Substitutions in a helical minibinder against a Myxococcota cupin domain

Target, a cupin domain-containing protein from Myxococcota: MQIGRGEPSVRDNLFGGAGTVLVWDLLGARSAAPFTAVLACELSEAGSVGRHSQQRDAEIVIGLTGCGEAKVDGRALPFGPGAVIHLPLGAALELVNERTDAPLRYLIIKANSPG

Starting binder, a 93-residue minibinder: GELENFLNQVEIMKQLMKIVKDLKDDIKDEIINVMKAVVNAMAKFSGSEEFKEIKDFMLEKLKNFRENPDKVFEEIMKFLDEKEKEAEEELKQ

Computed backbone of the complex, before any changes:
């Protein structure tokens, strides 16, 4: 599965996690309201994204490939292809790639609530 | 303006369709519901008749996406390409 084109941003130890996350910003500087971000992400083998809370936008995270675990407000959920996580404002997310031989790929969609 | 936002909305939807289609057998009802929510949010924000037409088309086609992903994908992409071309012609005027 090809999840992004061009040069990704490289995030090491994201939110205090292990390894690297490659990020392709599919929206970029363009306006496609109501969305504020659409990100394709690749978390390295055995990597993790540390616990962080949604500060400004609600977020949807969609699993694409790989095998991992998400924690939402500390509650663990399996996370892999076809998984959907809804994160309202204030919700905390943590991701762990359980594979040592494959990256974890996922999509993030962020939006402001309609007023 | 509004037309540029419309074109960006269409482009994002095309990219999301390509990504979701590549999930193949892992296309679940929850994924379909996310796609419907995306289309509904875009239409609600836009308020334009052009995007309401896209919303109605997308919501109808997504009903069968899981059963016939390749066919539905091609129909949606063709429709979105047509709407993109119409909007681009409007910008030239």
């Amino acid at each position: 599965m090809q999840i992004g084109r061009g040069e990704p941003s490289v995030r090491d130890n994201l939110f205090g996690g292990a390894g690297t996350v490659l990020v392709w910003d599919l929206l970029g500087a363009r306006s496609a309201a109501p969305f504020t971000a659409v990100l394709a992400c690749e978390l390295s083998e055995a990597g993790s994204v540390g616990r962080h809370s949604q500060q400004r936008d609600a977020e949807i995270v969609i699993g694409l490939t790989g095998c991992g675990e998400a924690k939402v407000d500390g509650r663990a959920l399996p996370f892999g292809p076809g998984a959907v996580i809804h994160l309202p404002l204030g919700a905390a997310l943590e991701l762990v790639n359980e594979r040592t031989d494959a990256p974890l790929r996922y999509l993030i969609i962020k939006a402001n609530s309609p007023g | 303006g509004e037309l540029e936002n419309f074109l960006n909305q269409v482009e994002i939807m095309k990219q999301l369709m390509k990504i979701v289609k590549d999930l193949k057998d892992d296309i679940k009802d929850e994924i379909i519901n996310v796609m419907k929510a995306v289309v509904n949010a875009m239409a609600k924000f836009s308020g334009s008749e052009e995007f309401k037409e896209i919303k109605d088309f997308m919501l109808e086609k997504l009903k069968n996406f899981r059963e016939n992903p390749d066919k539905v994908f091609e129909e949606i992409m063709k429709f979105l390409d047509e709407k993109e071309k119409e909007a681009e012609e409007e910008l030239k005027q």

The site combined a largely hydrophobic strand surface on the target (I60, I62, L64, V84, L107, I109) with loops, notably the stretch from L26 to F35. The binder's first helix began with polar residues against target S31, A32 and A33 and continued toward L64, while its second ran from target V84 to F35. All structures and effects here were computed by comparing predicted interfaces, and none was measured.

Step 1. Q9R/K28L in the binder was predicted to weaken binding. Binder Q9 had rested on target A32 and hydrogen-bonded to the backbone of A33, whereas binder K28 had only grazed target G82. The variant could not be placed reliably. A long, charged arginine may have fitted poorly against the loop, but the two substitutions were not separated. The starting binder remained the working design.

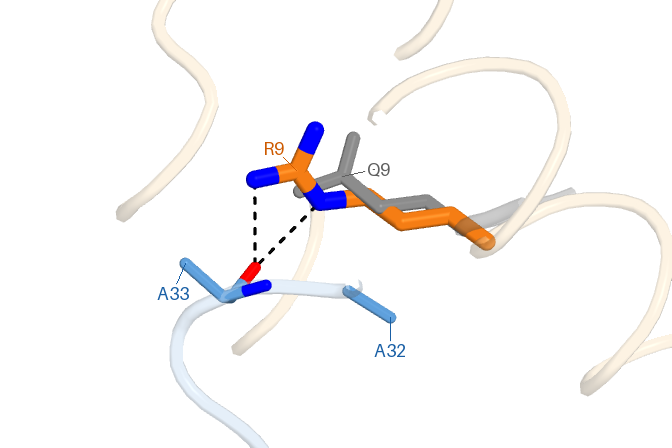
Q9R beside target A32 and A33, with the old side chain gray, the new one orange and target residues blue, as in all the close-ups. Dashes in these pictures mark polar contacts in a single prediction; a bond that most other predictions lack is treated as absent in the text.

Step 2. Scoring of I19F against the target placed it above the working design in predicted binding. The isoleucine, in the first helix, had touched target L64 and L107. Phenylalanine kept both and added I3 and L26, so the larger ring probably covered more of this hydrophobic patch. Binder Q15 also gained contact with target L26. I19F was carried forward.

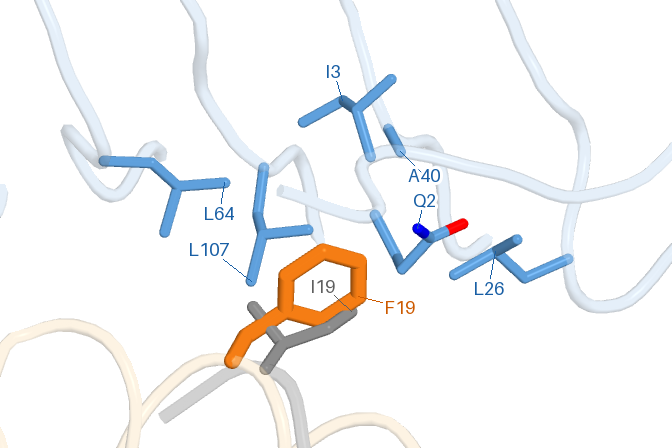
I19F among target I3, L26, L64 and L107.

Step 3. The L16K/F45N variant looked like a far worse binder than the working design in the prediction. Binder L16, in the first helix, had lain against target I109, and binder F45, in the second, against A33 and P34. No dependable pose emerged. Putting polar groups at two nonpolar contacts was a plausible cause, though their shares were unknown. Both were dropped.

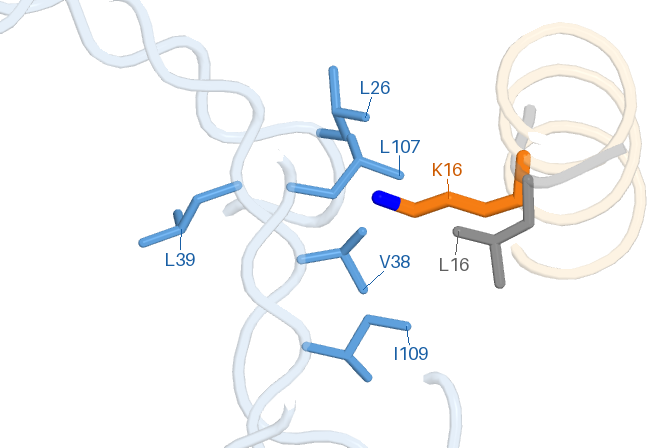
L16K, laid onto the earlier design's pose, near target L26, V38, L107 and I109.

Step 4. What F19L/M42E did to predicted binding was weaken it sharply. The pair removed the ring spanning target I3, L26, L64 and L107 and put a carboxylate where binder M42 had met target F35. The variant's placement was uncertain. A charge against an aromatic surface may have been costly, but the smaller side chain at binder position 19 could also have contributed. Neither was kept.

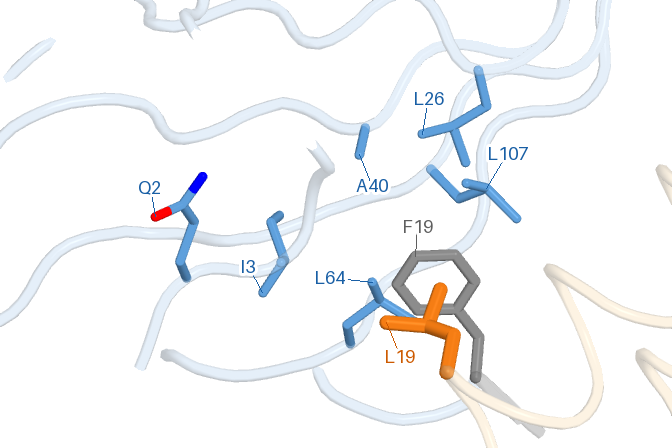
F19L among target I3, L26, L64 and L107.

Step 5. All told, the Q9E/L16Y variant was expected to bind much more weakly, and again no trustworthy pose was found. Glutamate lacks the amide NH with which binder Q9 could donate a hydrogen bond to the target's A33 backbone. Tyrosine brought bulk and a hydroxyl to the spot where binder L16 had met target I109. Either might have been responsible, and the working design stayed as it was.

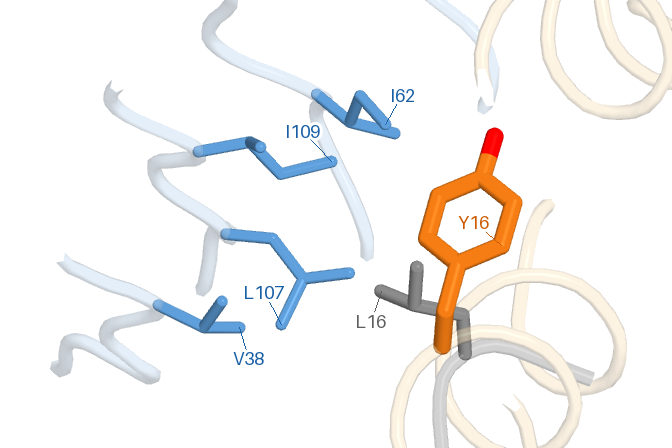
L16Y, laid onto the earlier design's pose, near target V38, I62, L107 and I109.

Step 6. E30D/S46A in the binder was predicted to strengthen binding greatly, and the pose shifted. In the second helix, E30 had lain on target V84, while the shorter aspartate met P81. Binder S46 had had no stable partner, but alanine settled against target F35, a natural neighbor for a methyl group. In the first helix, Q9 moved its packing from target A32 to F35, L16 moved from I109 to V38, and Q15 traded L26 for a hydrogen bond to R30. The gain may have come from this reseating as a whole, and neither substitution could be credited alone. Both were carried forward.

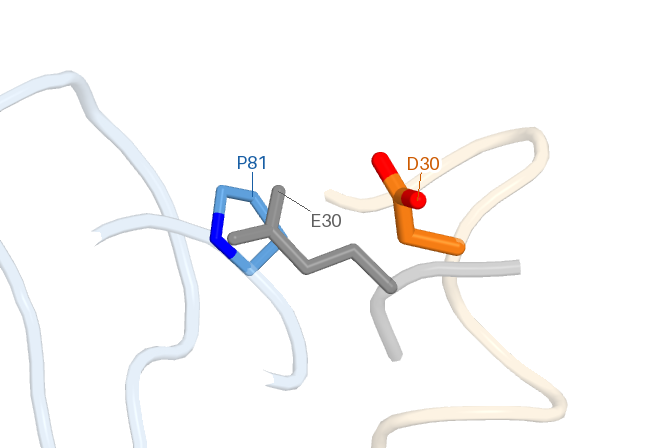
E30D beside target P81, with the old binder laid onto the new pose.

Step 7. Scoring of K24L/M42F placed it above the working design in predicted binding. Binder K24 had made no lasting contact, and leucine only brushed target L64 and T65. Binder F42 kept the methionine's partners, target F35 and I109, and its rigid ring may have fitted them more snugly. Binder E11 also gained a salt bridge to target R30, and binder Q9 a hydrogen bond to the A32 backbone. The individual contributions were unresolved, and both substitutions entered the working design.

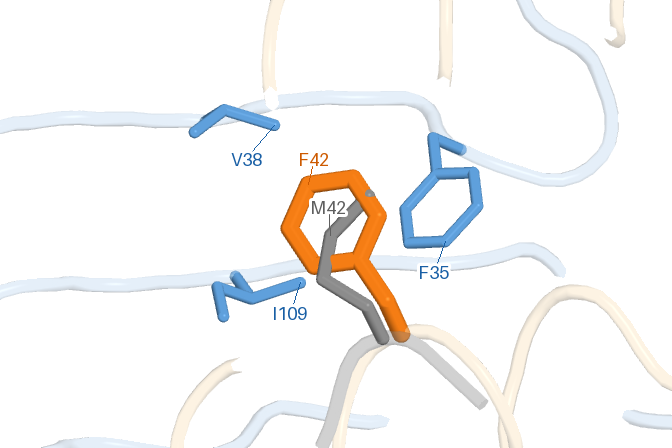
M42F with target F35, V38 and I109.

Step 8. The F19I/F45L variant looked like neither a better nor a worse binder in the prediction. Binder F19, by now against target M1, I3 and L64, gave way to an isoleucine touching L26. Binder F45 had filled a broad site formed by target F35, A58, E59, I60, I109, K110 and A111, and leucine lost A58, E59 and K110. New contacts, including binder L23 on target I3 and a salt bridge from binder D26 to target R105, may have compensated. The pair was not adopted.

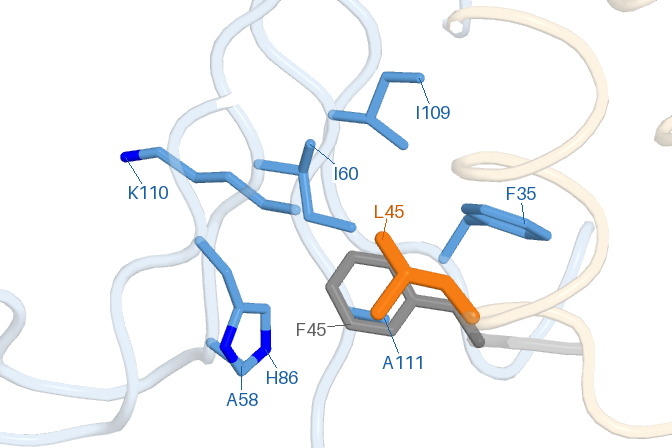
F45L among target F35, A58, I60, I109, K110 and A111.

Step 9. What N5D/F45L did to predicted binding was weaken it. Binder N5, early in the first helix, had hydrogen-bonded to target S31 and the backbone of A32 and A33, whereas aspartate here merely touched A33. Binder L45 again fell short of target A58, E59 and K110. Both contact regions thinned, so this step could not assign the loss, and the pair was discarded.

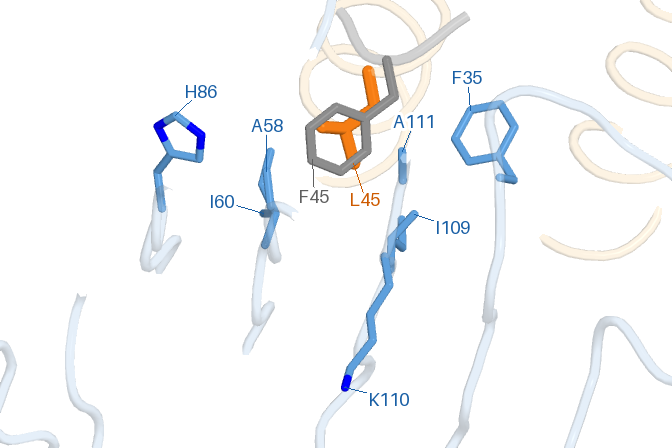
F45L with target F35, A58, I60, I109, K110 and A111.

Step 10. All told, the F19I/L23E variant was expected to bind about as well as the working design. Binder I19 again touched target L26 instead of M1, I3 and L64. Binder L23 had lain on target L64 and T65; glutamate kept L64, reached I3 and formed a salt bridge with R105. A charge was probably tolerable here because an opposite charge lay within reach. The working design was unchanged.

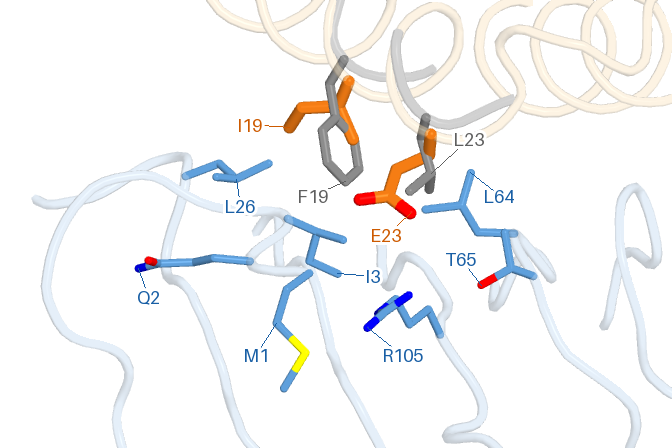
L23E and F19I near target M1, I3, L26, L64, T65 and R105.

Step 11. K18S/F45L in the binder was predicted to weaken binding. Neither lysine nor serine at position 18, in the first helix, held a contact with the target. Binder L45 showed the same reduced footprint as before, and binder Q9 lost its hydrogen bond to target A32. Removal of the ring was therefore the likelier cause. Neither substitution was retained.

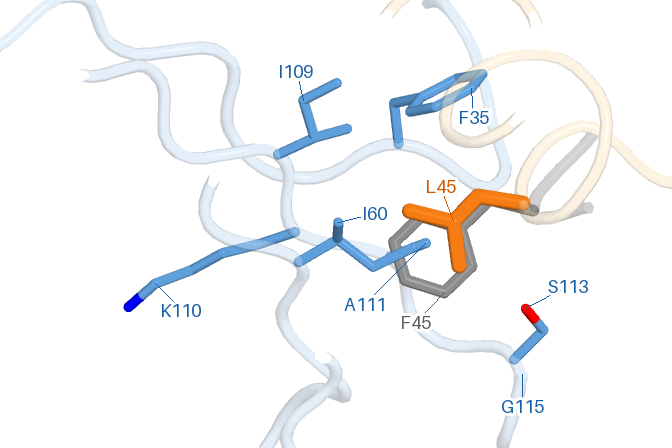
F45L near target F35, I60, I109, K110 and A111.

Step 12. Scoring of E4K/V34E placed it below the working design in predicted binding. Binder E4 had only skimmed target S31, and lysine found no regular partner. Binder V34, in the second helix, had sat on target L64; glutamate touched L64 and G82 but gained no salt bridge, which may have left its charge poorly compensated. Hydrogen bonds from binder N5 to target S31 and from binder Q9 to target A32 also disappeared. The pair was set aside.

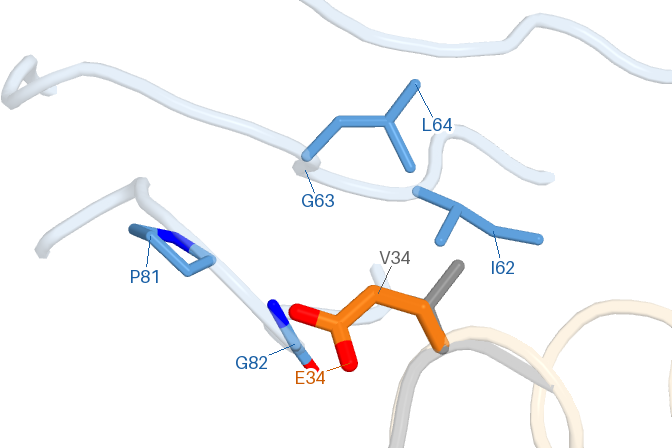
V34E near target I62, L64, P81 and G82.

Step 13. The N5D variant looked, in the prediction, about as good a binder as the working design. This time aspartate preserved the asparagine's hydrogen bonds to target S31, A32 and A33, although binder Q9 lost its bond to A32. The position apparently accepted either small polar side chain, which pointed toward F45L as the main cost in step 9. N5 was kept.

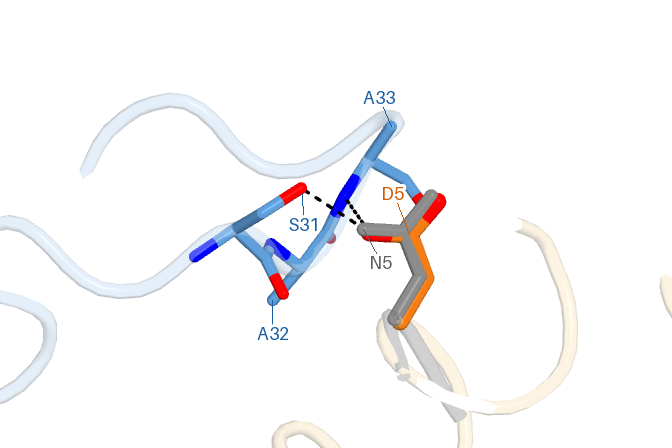
N5D beside target S31, A32 and A33.

Step 14. What V20A/A41V did to predicted binding was weaken it. Binder V20 had just reached target L64, and alanine lost that touch. Binder A41, in the second helix, had rested on target I60, and valine added I62. Meanwhile binder I12, L16 and F19 lost target R30, L26 and M1, respectively. The branched valine may have nudged the binder out of position, but the contacts did not settle the cause. Both were dropped.

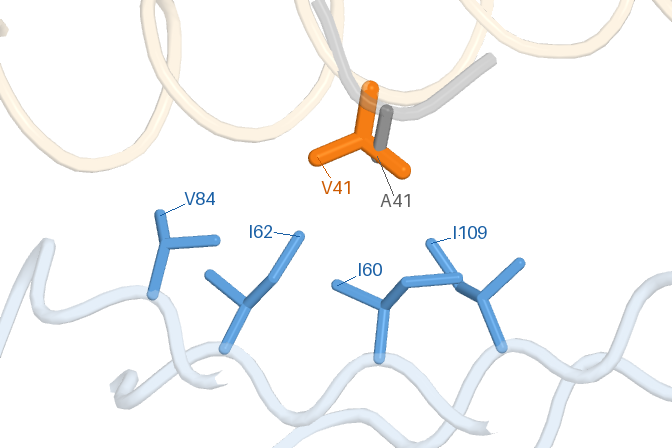
A41V with target I60, I62, V84 and I109.

Step 15. All told, the F45L variant was expected to bind more weakly, isolating this substitution's cost. Leucine held target F35, I60, I109 and A111 but lost A58, E59 and K110, and binder N5 and Q9 each lost a hydrogen bond to the target loop. Hydrophobicity alone seemed insufficient without the ring's breadth. The level result in step 8 thus suggested that F19I had offset the loss there. F45 stayed.

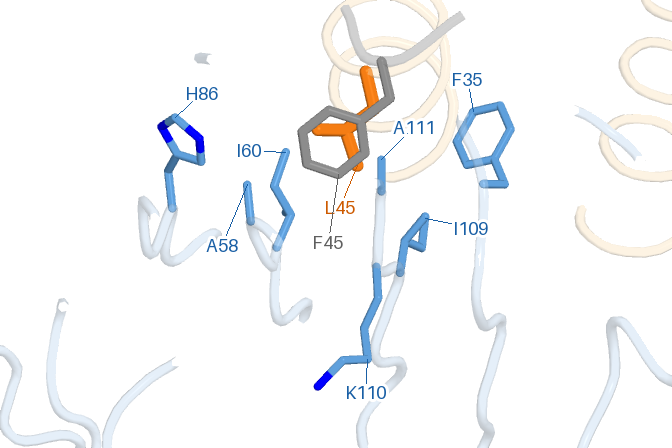
F45L alone among target F35, A58, I60, I109, K110 and A111.

Step 16. F45L/A46S in the binder was predicted to weaken binding. Leucine once more covered less of the target than phenylalanine, while serine kept the alanine's contact with target F35. Since F45L was unfavorable by itself, no separate penalty could be assigned to A46S. Neither was adopted.

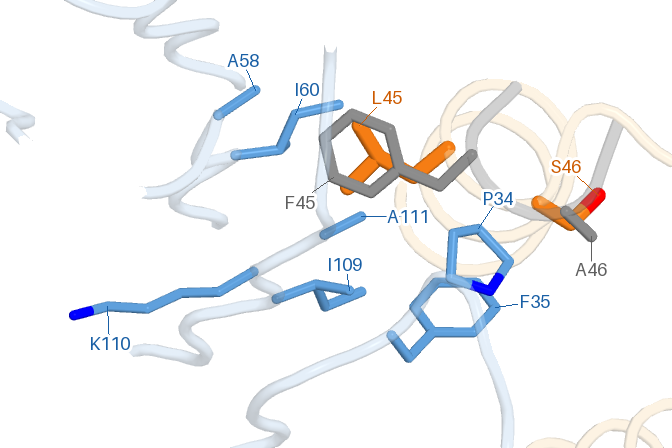
F45L and A46S near target P34, F35, A58, I60, I109 and A111.

The best design overall was the one reached in step 7, carrying I19F/K24L/E30D/M42F/S46A. Its modelled interface was confident, and it was predicted to bind far better than the start.

Final binder: GELENFLNQVEIMKQLMKFVKDLLDDIKDDIINVMKAVVNAFAKFAGSEEFKEIKDFMLEKLKNFRENPDKVFEEIMKFLDEKEKEAEEELKQ

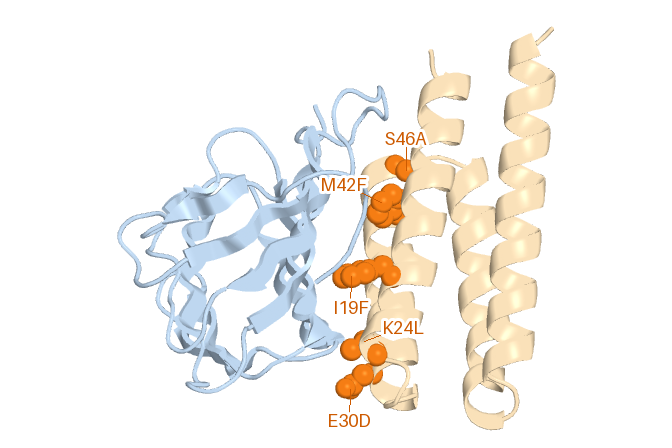
The final complex, with the target pale blue, the binder pale orange and side chains that differ from the start as orange spheres.

The predictions favored hydrophobic coverage of the target's strands and of F35. The clearest preference was for phenylalanine at binder position 45, spanning target F35, I60, I109 and A111, with binder F42 and A46 also against F35. Along the first helix, they favored leucine at 16 and a hydrophobic residue at 19, where phenylalanine beat isoleucine on its own but isoleucine held level in later pairs. At the target's R30 to A33 loop, the favored design offered polar partners: N5 (or aspartate), N8, Q9, E11 and Q15. Binder D30 lay against target P81 in the favored pose.

The predictions argued against shrinking binder F45 and, less firmly because these came only in pairs, against charge at binder positions 9, 16, 34 and 42, tyrosine at 16 and valine at 41. Glutamate at binder position 23, within reach of target R105, appeared acceptable.